Antibody mutations against a haloarchaeal EthD family reductase

The target is an EthD family reductase from unclassified Halobacteriales: MIKAVFHLDRKEGTDQSEFERYWQEDHAPIASEGVPGLLKYTISFPADVESAPFDGMAQLYFEDEAAAEEGLASEAMEEAVADVPNFADPDSVVDVVVEEHVQVDRT

The starting antibody Fv, numbered sequentially along each chain, is: VH: QVQLVQSGAEVKKPGASVKVSCKASGYTFTTYNISWVRQAPGQGLEWMGWINPKSGRTNYAQKLQGRVTMTTDTSTSTAYMELRSLRSDDTAVYYCARFHQFKVTGLDLWGRGTLVTVSS VL: DIQMTQSPSSVSASVGDRVTITCRASQGIKHFLAWYQQKPGKAPKLLIYAIDYLKSGVPSRFSGSGSGTDFTLTISSLQPEDFATYYCQQYRRGSQTFGGGTKVEIK

Modelled complex:
């Protein structure tokens, strides 16, 4: 399982609750509805934002590296990236593609 | 120190090829794409194309399709641009610049440019 | 291909003047709009990205605005060091096209 992991900071002048609302309600659907090969999409917010190194994190799941490359290069992903400046600092974006190795799953 | 260091000036004859290098330092080479932009004397900036060093994916300007090849060597953190079948109107300064696929930050770091002169 | 039409091609202004440069895209480019400054014999330098975000270290007299297809770079109080050529750039959908440039001359 391959994940694209992103974390980012809210736009200056935006409080955390509006940042979280916009991401979940307005931003996330762009990718969740349109990115090909996307298997799972989670958004995580720090339990204590003031002590955290970022304001929010996304994880996009793909079957393999080829699927991730295609999904991340898609038009839907471009549209999602274009929306980031509306709610987050674009320069704050940190991204990495990782290979997930599950150690335990009791869900 | 974050920088892009380009190869030196070149003089070529019409019909020849040129290969310009762009060595990255001070950042993780595969996290940014490399864009190539040229500028003829007294003219504006013309985008030539870009390459993703991780995947090898390229996108070339339609005008140059078939004459340009962009490659990378990740072991040396170096990007290359080769332009074939040179003409006198290919005389220009050739820049490399980086951009990030997801940051929406444009070309935030540029090389100093490589002058390529094409003359008989 | 998205065409970028930049105007004016040149402007002559005095120190302290407000200078406005416009750029129009042939189709919508969302937030994929940047502005560059180029001095003679030097590489271009990023000023503004994502329409209105200032690059770190760029003086606050520079600002960007616009949406959709119409964009503006403003220098609120022209300084002697602002003598340069300015370019807009779109970078939507992988292509990256520049406007024709605006030469700012200080008199």

All structures and effects on binding here are a model's predictions, and none has been measured.

The first candidate carries heavy-chain S55L and light-chain Y53V. According to the prediction, it binds far worse than the starting design, which remains the template. Heavy-chain S55 only grazes target E69, whereas light-chain Y53, in CDR-L2, lies against target P85 and P90 and hydrogen-bonds to the P85 backbone. Valine has neither the ring nor the hydroxyl for that role. This may explain the loss, but the candidate has no reliable pose and the two mutations cannot be separated.

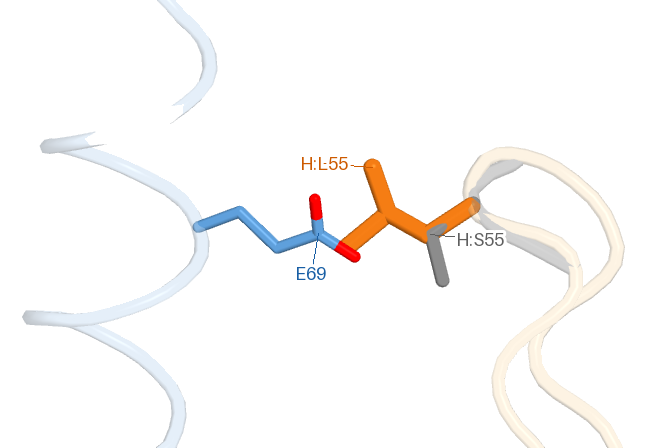
Heavy-chain S55L laid onto the template's pose near target E69, with the old side chain gray, the new one orange and target residues blue. Throughout, dashed lines are the polar contacts of just the one model drawn; the text follows the consensus of the predictions, so the two can differ.

Of the template and the light-chain H31N candidate, the template is predicted to be the better binder by far, and it stays. In CDR-L1, H31 rests on target P85 and hydrogen-bonds to N86 and the backbone of A82. Asparagine can also form hydrogen bonds, but it is smaller, and here the model cannot place the antibody with confidence.

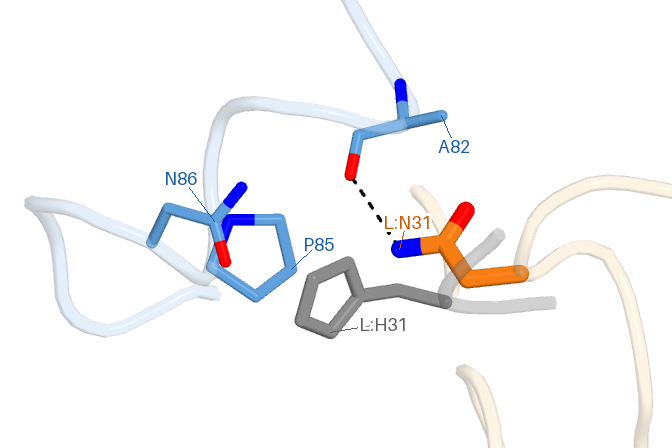
Light-chain H31N with target A82, P85 and N86.

Consider heavy-chain R57K with light-chain I29V, a pair that improves predicted binding and becomes the template. Heavy-chain R57, in CDR-H2, gives up its salt bridge with target E69, and neither new residue makes a lasting contact. Elsewhere, light-chain Y53 gains a hydrogen bond to the target A88 backbone, while heavy-chain D108 comes near the like-charged target D91. These mixed changes do not clearly explain the gain, but the E69 salt bridge appears dispensable.

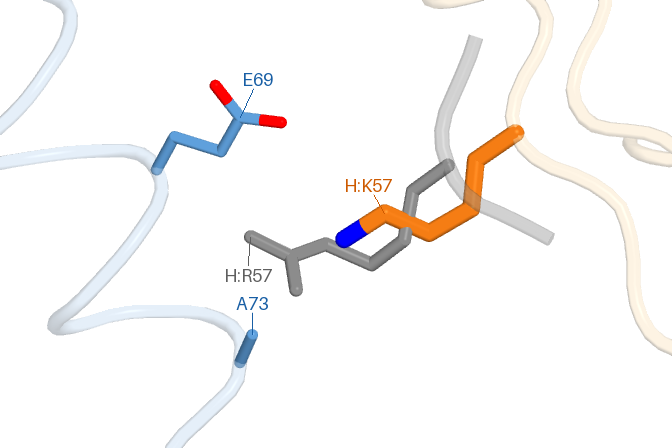
Heavy-chain R57K with target E69 and A73.

The candidate with heavy-chain V104W and light-chain R93W is modelled as a worse binder than the template and is set aside. Heavy-chain W104 adds target A82 to the valine's contacts with V81 and P85. Light-chain W93, in CDR-L3, spreads over target A73, M77, E78 and V81 but loses the arginine's salt bridge with E75. Light-chain K30 also loses its salt bridge with target E79. On this acidic stretch, extra hydrophobic packing may be a poor trade for charge pairing.

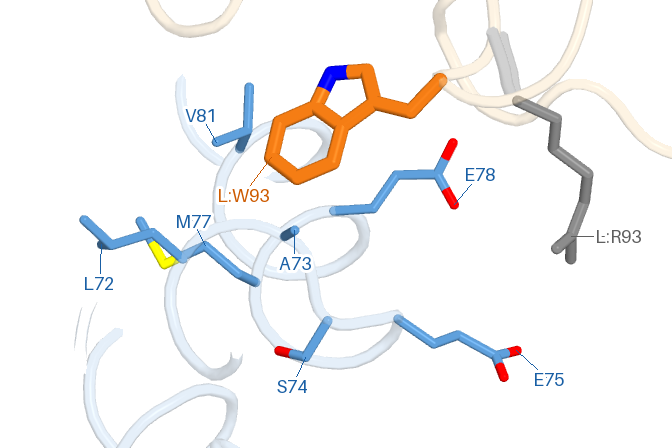
Light-chain R93W with target A73, E75, M77, E78 and V81.

With light-chain F32I, the modelled interface is likely worse than the template's, so phenylalanine stays. Its ring in CDR-L1 covers target E78, V81 and A82, while isoleucine reaches only A82. CDR-H3 contacts change too: heavy-chain H100 and Q101 lose their hydrogen bonds to target D95 and the L72 backbone. New backbone bonds to target A73 and P90 apparently do not compensate. Because this mutation comes alone, it suggests that the position needs a broad ring as well as hydrophobicity.

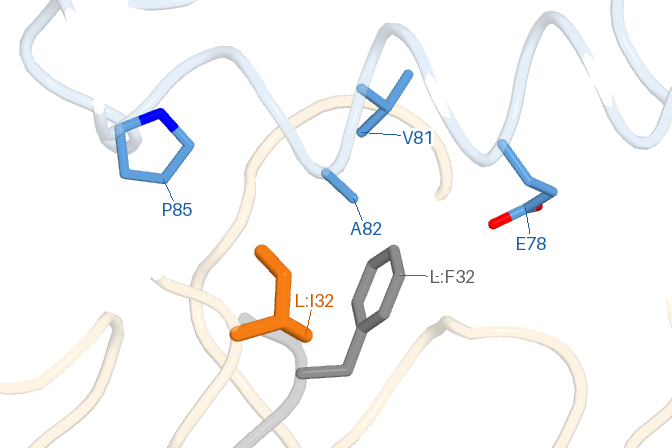
Light-chain F32I with target E78, V81, A82 and P85.

The heavy-chain F102Y and light-chain Y53R candidate is expected to bind much less strongly, and it is dropped. Heavy-chain F102, in CDR-H3, nestles among target F6, L72, M77, V81 and D95, a mostly nonpolar site where an added hydroxyl could be costly. Light-chain R53 replaces a ring suited to two target prolines with a flexible, charged side chain. With no dependable pose, either mutation could be responsible.

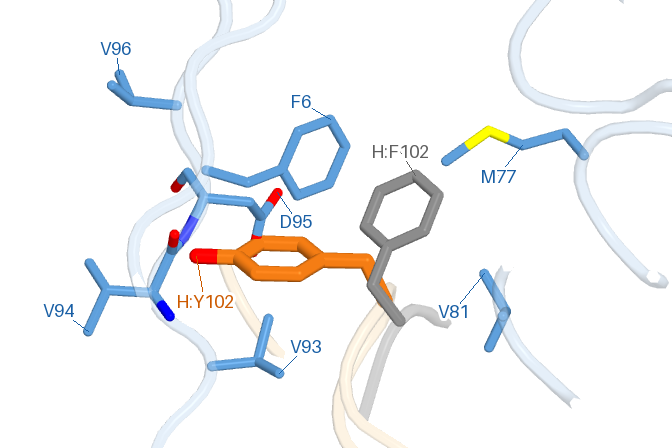
Heavy-chain F102Y laid onto the template's pose, with target F6, M77, V81 and D95.

According to the prediction, heavy-chain V104A with light-chain H31N binds better than the template, and both mutations are carried forward. Heavy-chain A104 gives up the valine's packing on target V81 and P85, only brushing V81 and P90. Light-chain N31 keeps the histidine's contacts with target A82 and P85 and restores the hydrogen bond to N86, which the template lacks. Heavy-chain K103 gains bonds to the backbone of target D91 and V93, and light-chain Y49 gains one to D89.

H31N fared badly in the starting design, so its effect evidently depends on context. The smaller alanine may let the loops settle differently, though heavy-chain R57K and light-chain I29V are also present this time.

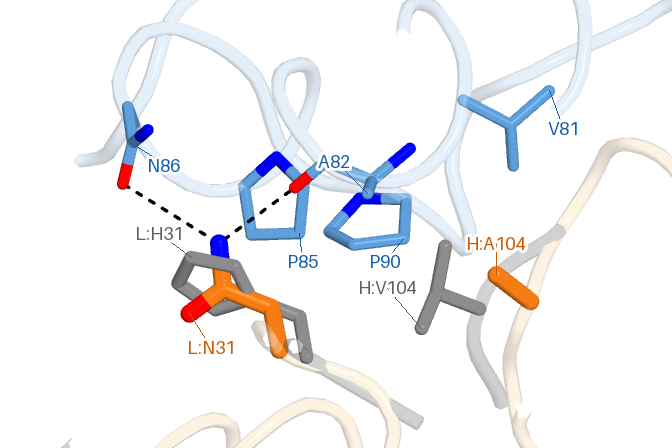
Light-chain H31N and heavy-chain V104A with target V81, A82, P85, N86 and P90.

Between the light-chain N31Q/Y49L candidate and the template, the prediction strongly favors the template, which is kept. Glutamine's extra carbon could push the amide out of register with target A82 and N86. Leucine at framework position 49 cannot reproduce the tyrosine's hydrogen bond to target D89 and offers no ring to lay against P90 and D91. Both explanations are tentative, since no convincing pose emerges.

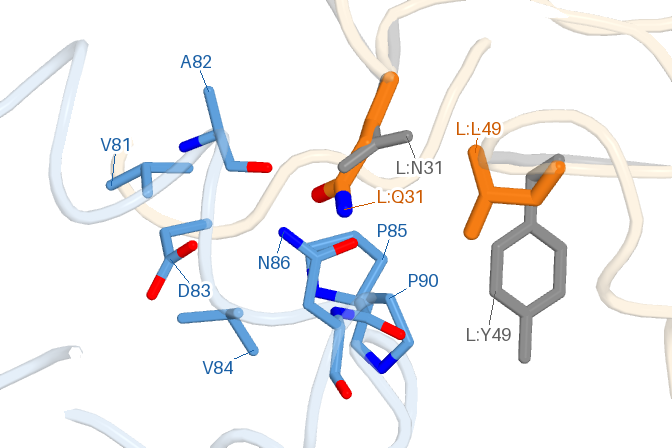
Light-chain N31Q/Y49L laid onto the template's pose, with target A82, P85, N86 and P90.

Now consider light-chain F32K/R92Q, which sharply worsens predicted binding and is not retained. Lysine might seem a good partner for target E78, but it removes the ring that also covers V81 and A82. Light-chain R92 makes only glancing contact with target E78 in this template, though glutamine removes a positive charge near it. The pose is uncertain, but the earlier F32I result makes the lost ring a plausible cause.

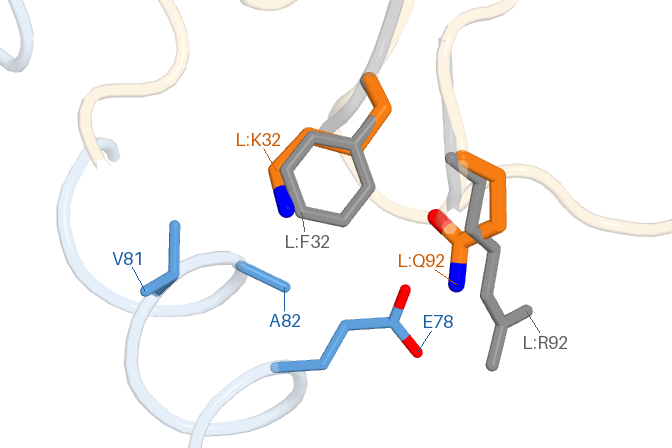
Light-chain F32K/R92Q laid onto the template's pose, with target E78, V81 and A82.

Against this target, light-chain K55V/R92H is computed to be a worse binder than the template, which again stays. Light-chain K55 loses a faint contact with target D91, and H92 skims E78 much as the arginine does. Small losses follow around target D89, D91 and V93, partly offset by new packing from heavy-chain K103. Both mutations remove positive charge near acidic target residues, so weaker electrostatic attraction may matter even where direct contact is slight.

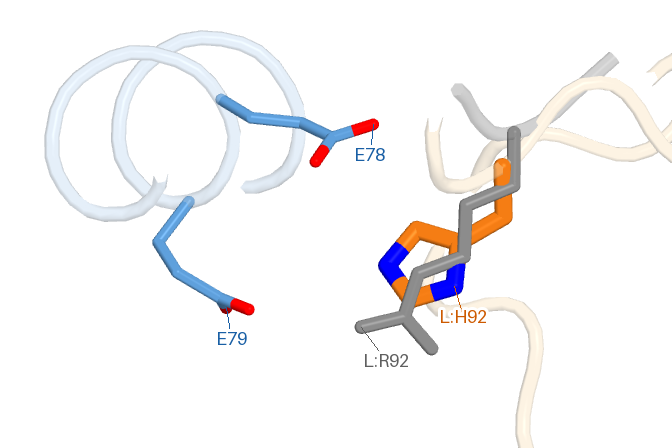
Light-chain R92H with target E78 and E79.

For heavy-chain N33F with light-chain G94K, the modelled interface is likely better than the template's, and this candidate takes its place. Neither position touches the target consistently, before or after. Light-chain R92 gains a salt bridge with target E78, while heavy-chain K103 loses its two hydrogen bonds to the target backbone. The lysine could reshape CDR-L3 or add attraction to the acidic surface, and the phenylalanine in CDR-H1 could support neighboring loops, but the contacts do not show which mutation helps.

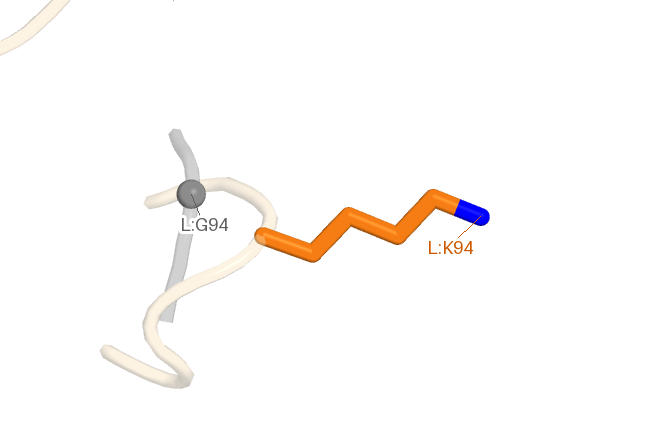
Light-chain G94K, with no target residue close enough to be drawn.

The light-chain Y53W/Y91H candidate is expected to bind less strongly and is discarded. Tryptophan packs more widely, on target K11, P85, A88, D89 and P90, but loses the tyrosine's hydrogen bonds to the P85 and A88 backbone. Light-chain position 91 makes no regular target contact with either residue, although nearby R93 loses its bond to the target A73 backbone and its packing on E78. A larger ring may not make up for well-placed hydrogen bonds.

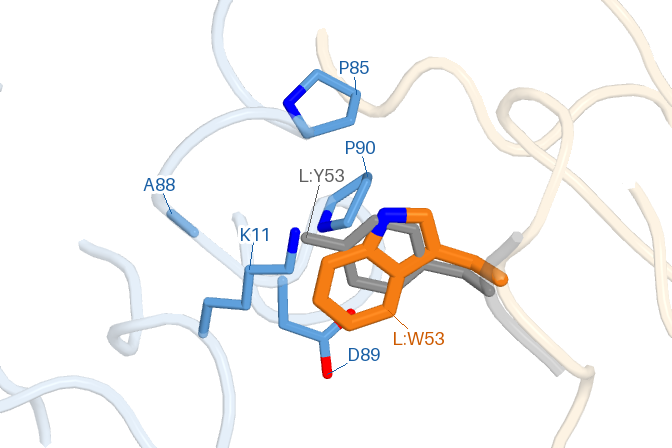
Light-chain Y53W with target K11, P85, A88, D89 and P90.

According to the prediction, light-chain N31I/R93E binds far worse, leaving the template unchanged. Isoleucine still touches target A82 and P85, but its side chain cannot replace the asparagine's hydrogen bonds to A82 and N86. Light-chain R93 packs on and hydrogen-bonds to target A73 and E78, whereas glutamate hardly reaches either and probably suffers repulsion from E78. Heavy-chain T105 and light-chain Y49 also lose contact with target P90, and light-chain A50 with P85.

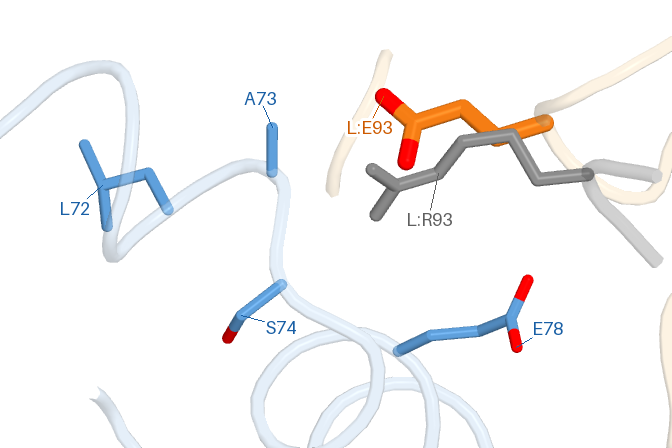
Light-chain R93E with target L72, A73, S74 and E78.

Of the template and the candidate with heavy-chain S55G and light-chain A50H, the template is the much better predicted binder and is retained. The glycine forfeits only a marginal contact with target E69. Light-chain H50, in CDR-L2, touches target P90 as well as the alanine's partner P85, but light-chain N31 loses its packing on P85 and its bond to N86. The bulkier histidine may crowd this spot, although the glycine could also contribute.

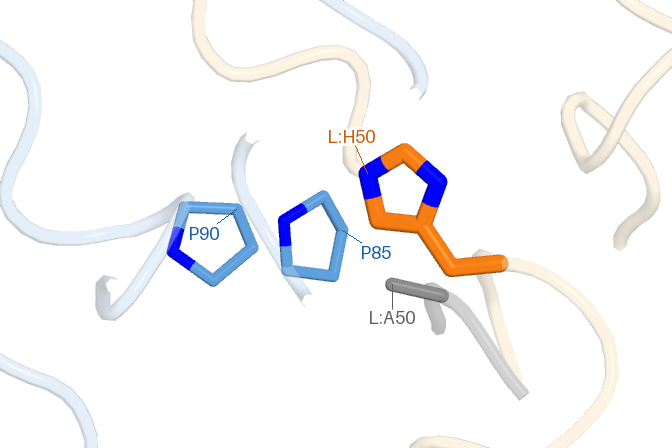
Light-chain A50H with target P85 and P90.

Next consider light-chain Y49K/Y53F, which greatly weakens predicted binding and is not adopted. Lysine removes the ring that rests on target P90. Phenylalanine keeps a ring at position 53 but lacks the hydroxyl for bonding to the backbone of target P85 and A88. The model finds no trustworthy pose, so the loss cannot be assigned to either mutation.

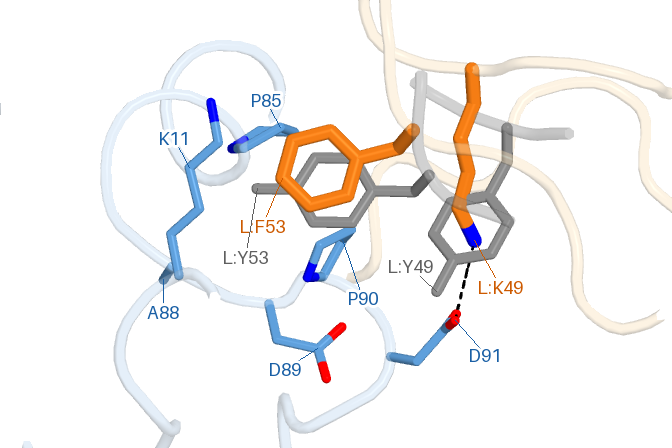
Light-chain Y49K/Y53F laid onto the template's pose, with target P85, A88, D89 and P90.

The heavy-chain L107F candidate is predicted to be a better binder of the target than the template, and it replaces it. This CDR-H3 position has no persistent target contact as either leucine or phenylalanine. However, light-chain R93 gains a salt bridge with target E78 and a hydrogen bond to the S74 backbone. The effect is presumably indirect, perhaps through altered packing within the antibody.

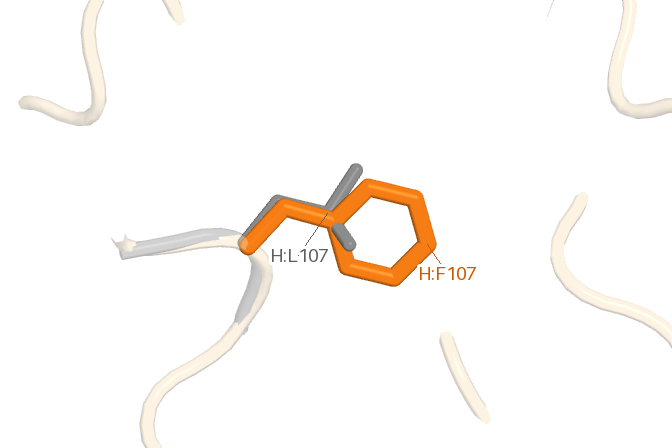
Heavy-chain L107F, with no target residue near enough to be drawn.

The best design overall combines heavy-chain N33F/R57K/V104A/L107F with light-chain I29V/H31N/G94K. It has a confidently modelled interface and is predicted to bind far better than the starting design.

Its sequence is: VH: QVQLVQSGAEVKKPGASVKVSCKASGYTFTTYFISWVRQAPGQGLEWMGWINPKSGKTNYAQKLQGRVTMTTDTSTSTAYMELRSLRSDDTAVYYCARFHQFKATGFDLWGRGTLVTVSS VL: DIQMTQSPSSVSASVGDRVTITCRASQGVKNFLAWYQQKPGKAPKLLIYAIDYLKSGVPSRFSGSGSGTDFTLTISSLQPEDFATYYCQQYRRKSQTFGGGTKVEIK

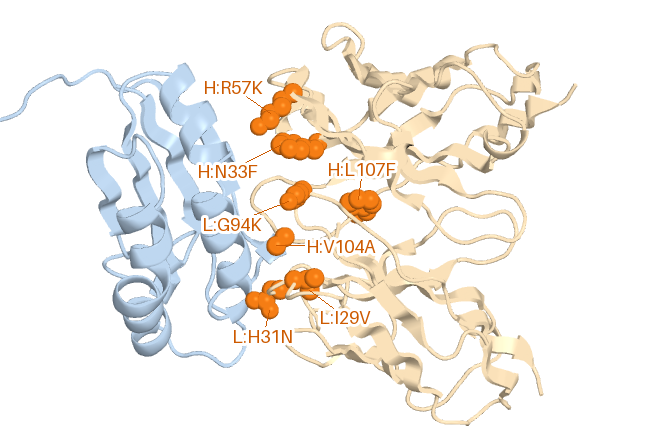
The whole final complex, with the target pale blue, the antibody pale orange and the side chains that differ from the start as orange spheres.

For this target, the predictions favor two phenylalanine anchors: heavy-chain F102 in the nonpolar site around target F6, L72 and M77, and light-chain F32 across target E78, V81 and A82. Heavy-chain H100 and Q101 add hydrogen bonds to target D95 and the L72 backbone. Around target P85 and P90, the favored residues are tyrosines at light-chain 49 and 53, a small alanine at light-chain 50 and a compact hydrogen-bonding residue at light-chain 31, where asparagine does well alongside heavy-chain A104. Target E78 and E79 suit the positive charges of light-chain K30, R92 and R93.

The predictions discourage removing these rings or charges, placing an acid near target E78, and trading hydrogen bonds for bulk. Most of that evidence comes from paired mutations, with light-chain F32 the best isolated case. Positions outside the contact surface also deserve attention, since most of the retained mutations lie there and presumably act through the residues that do touch the target.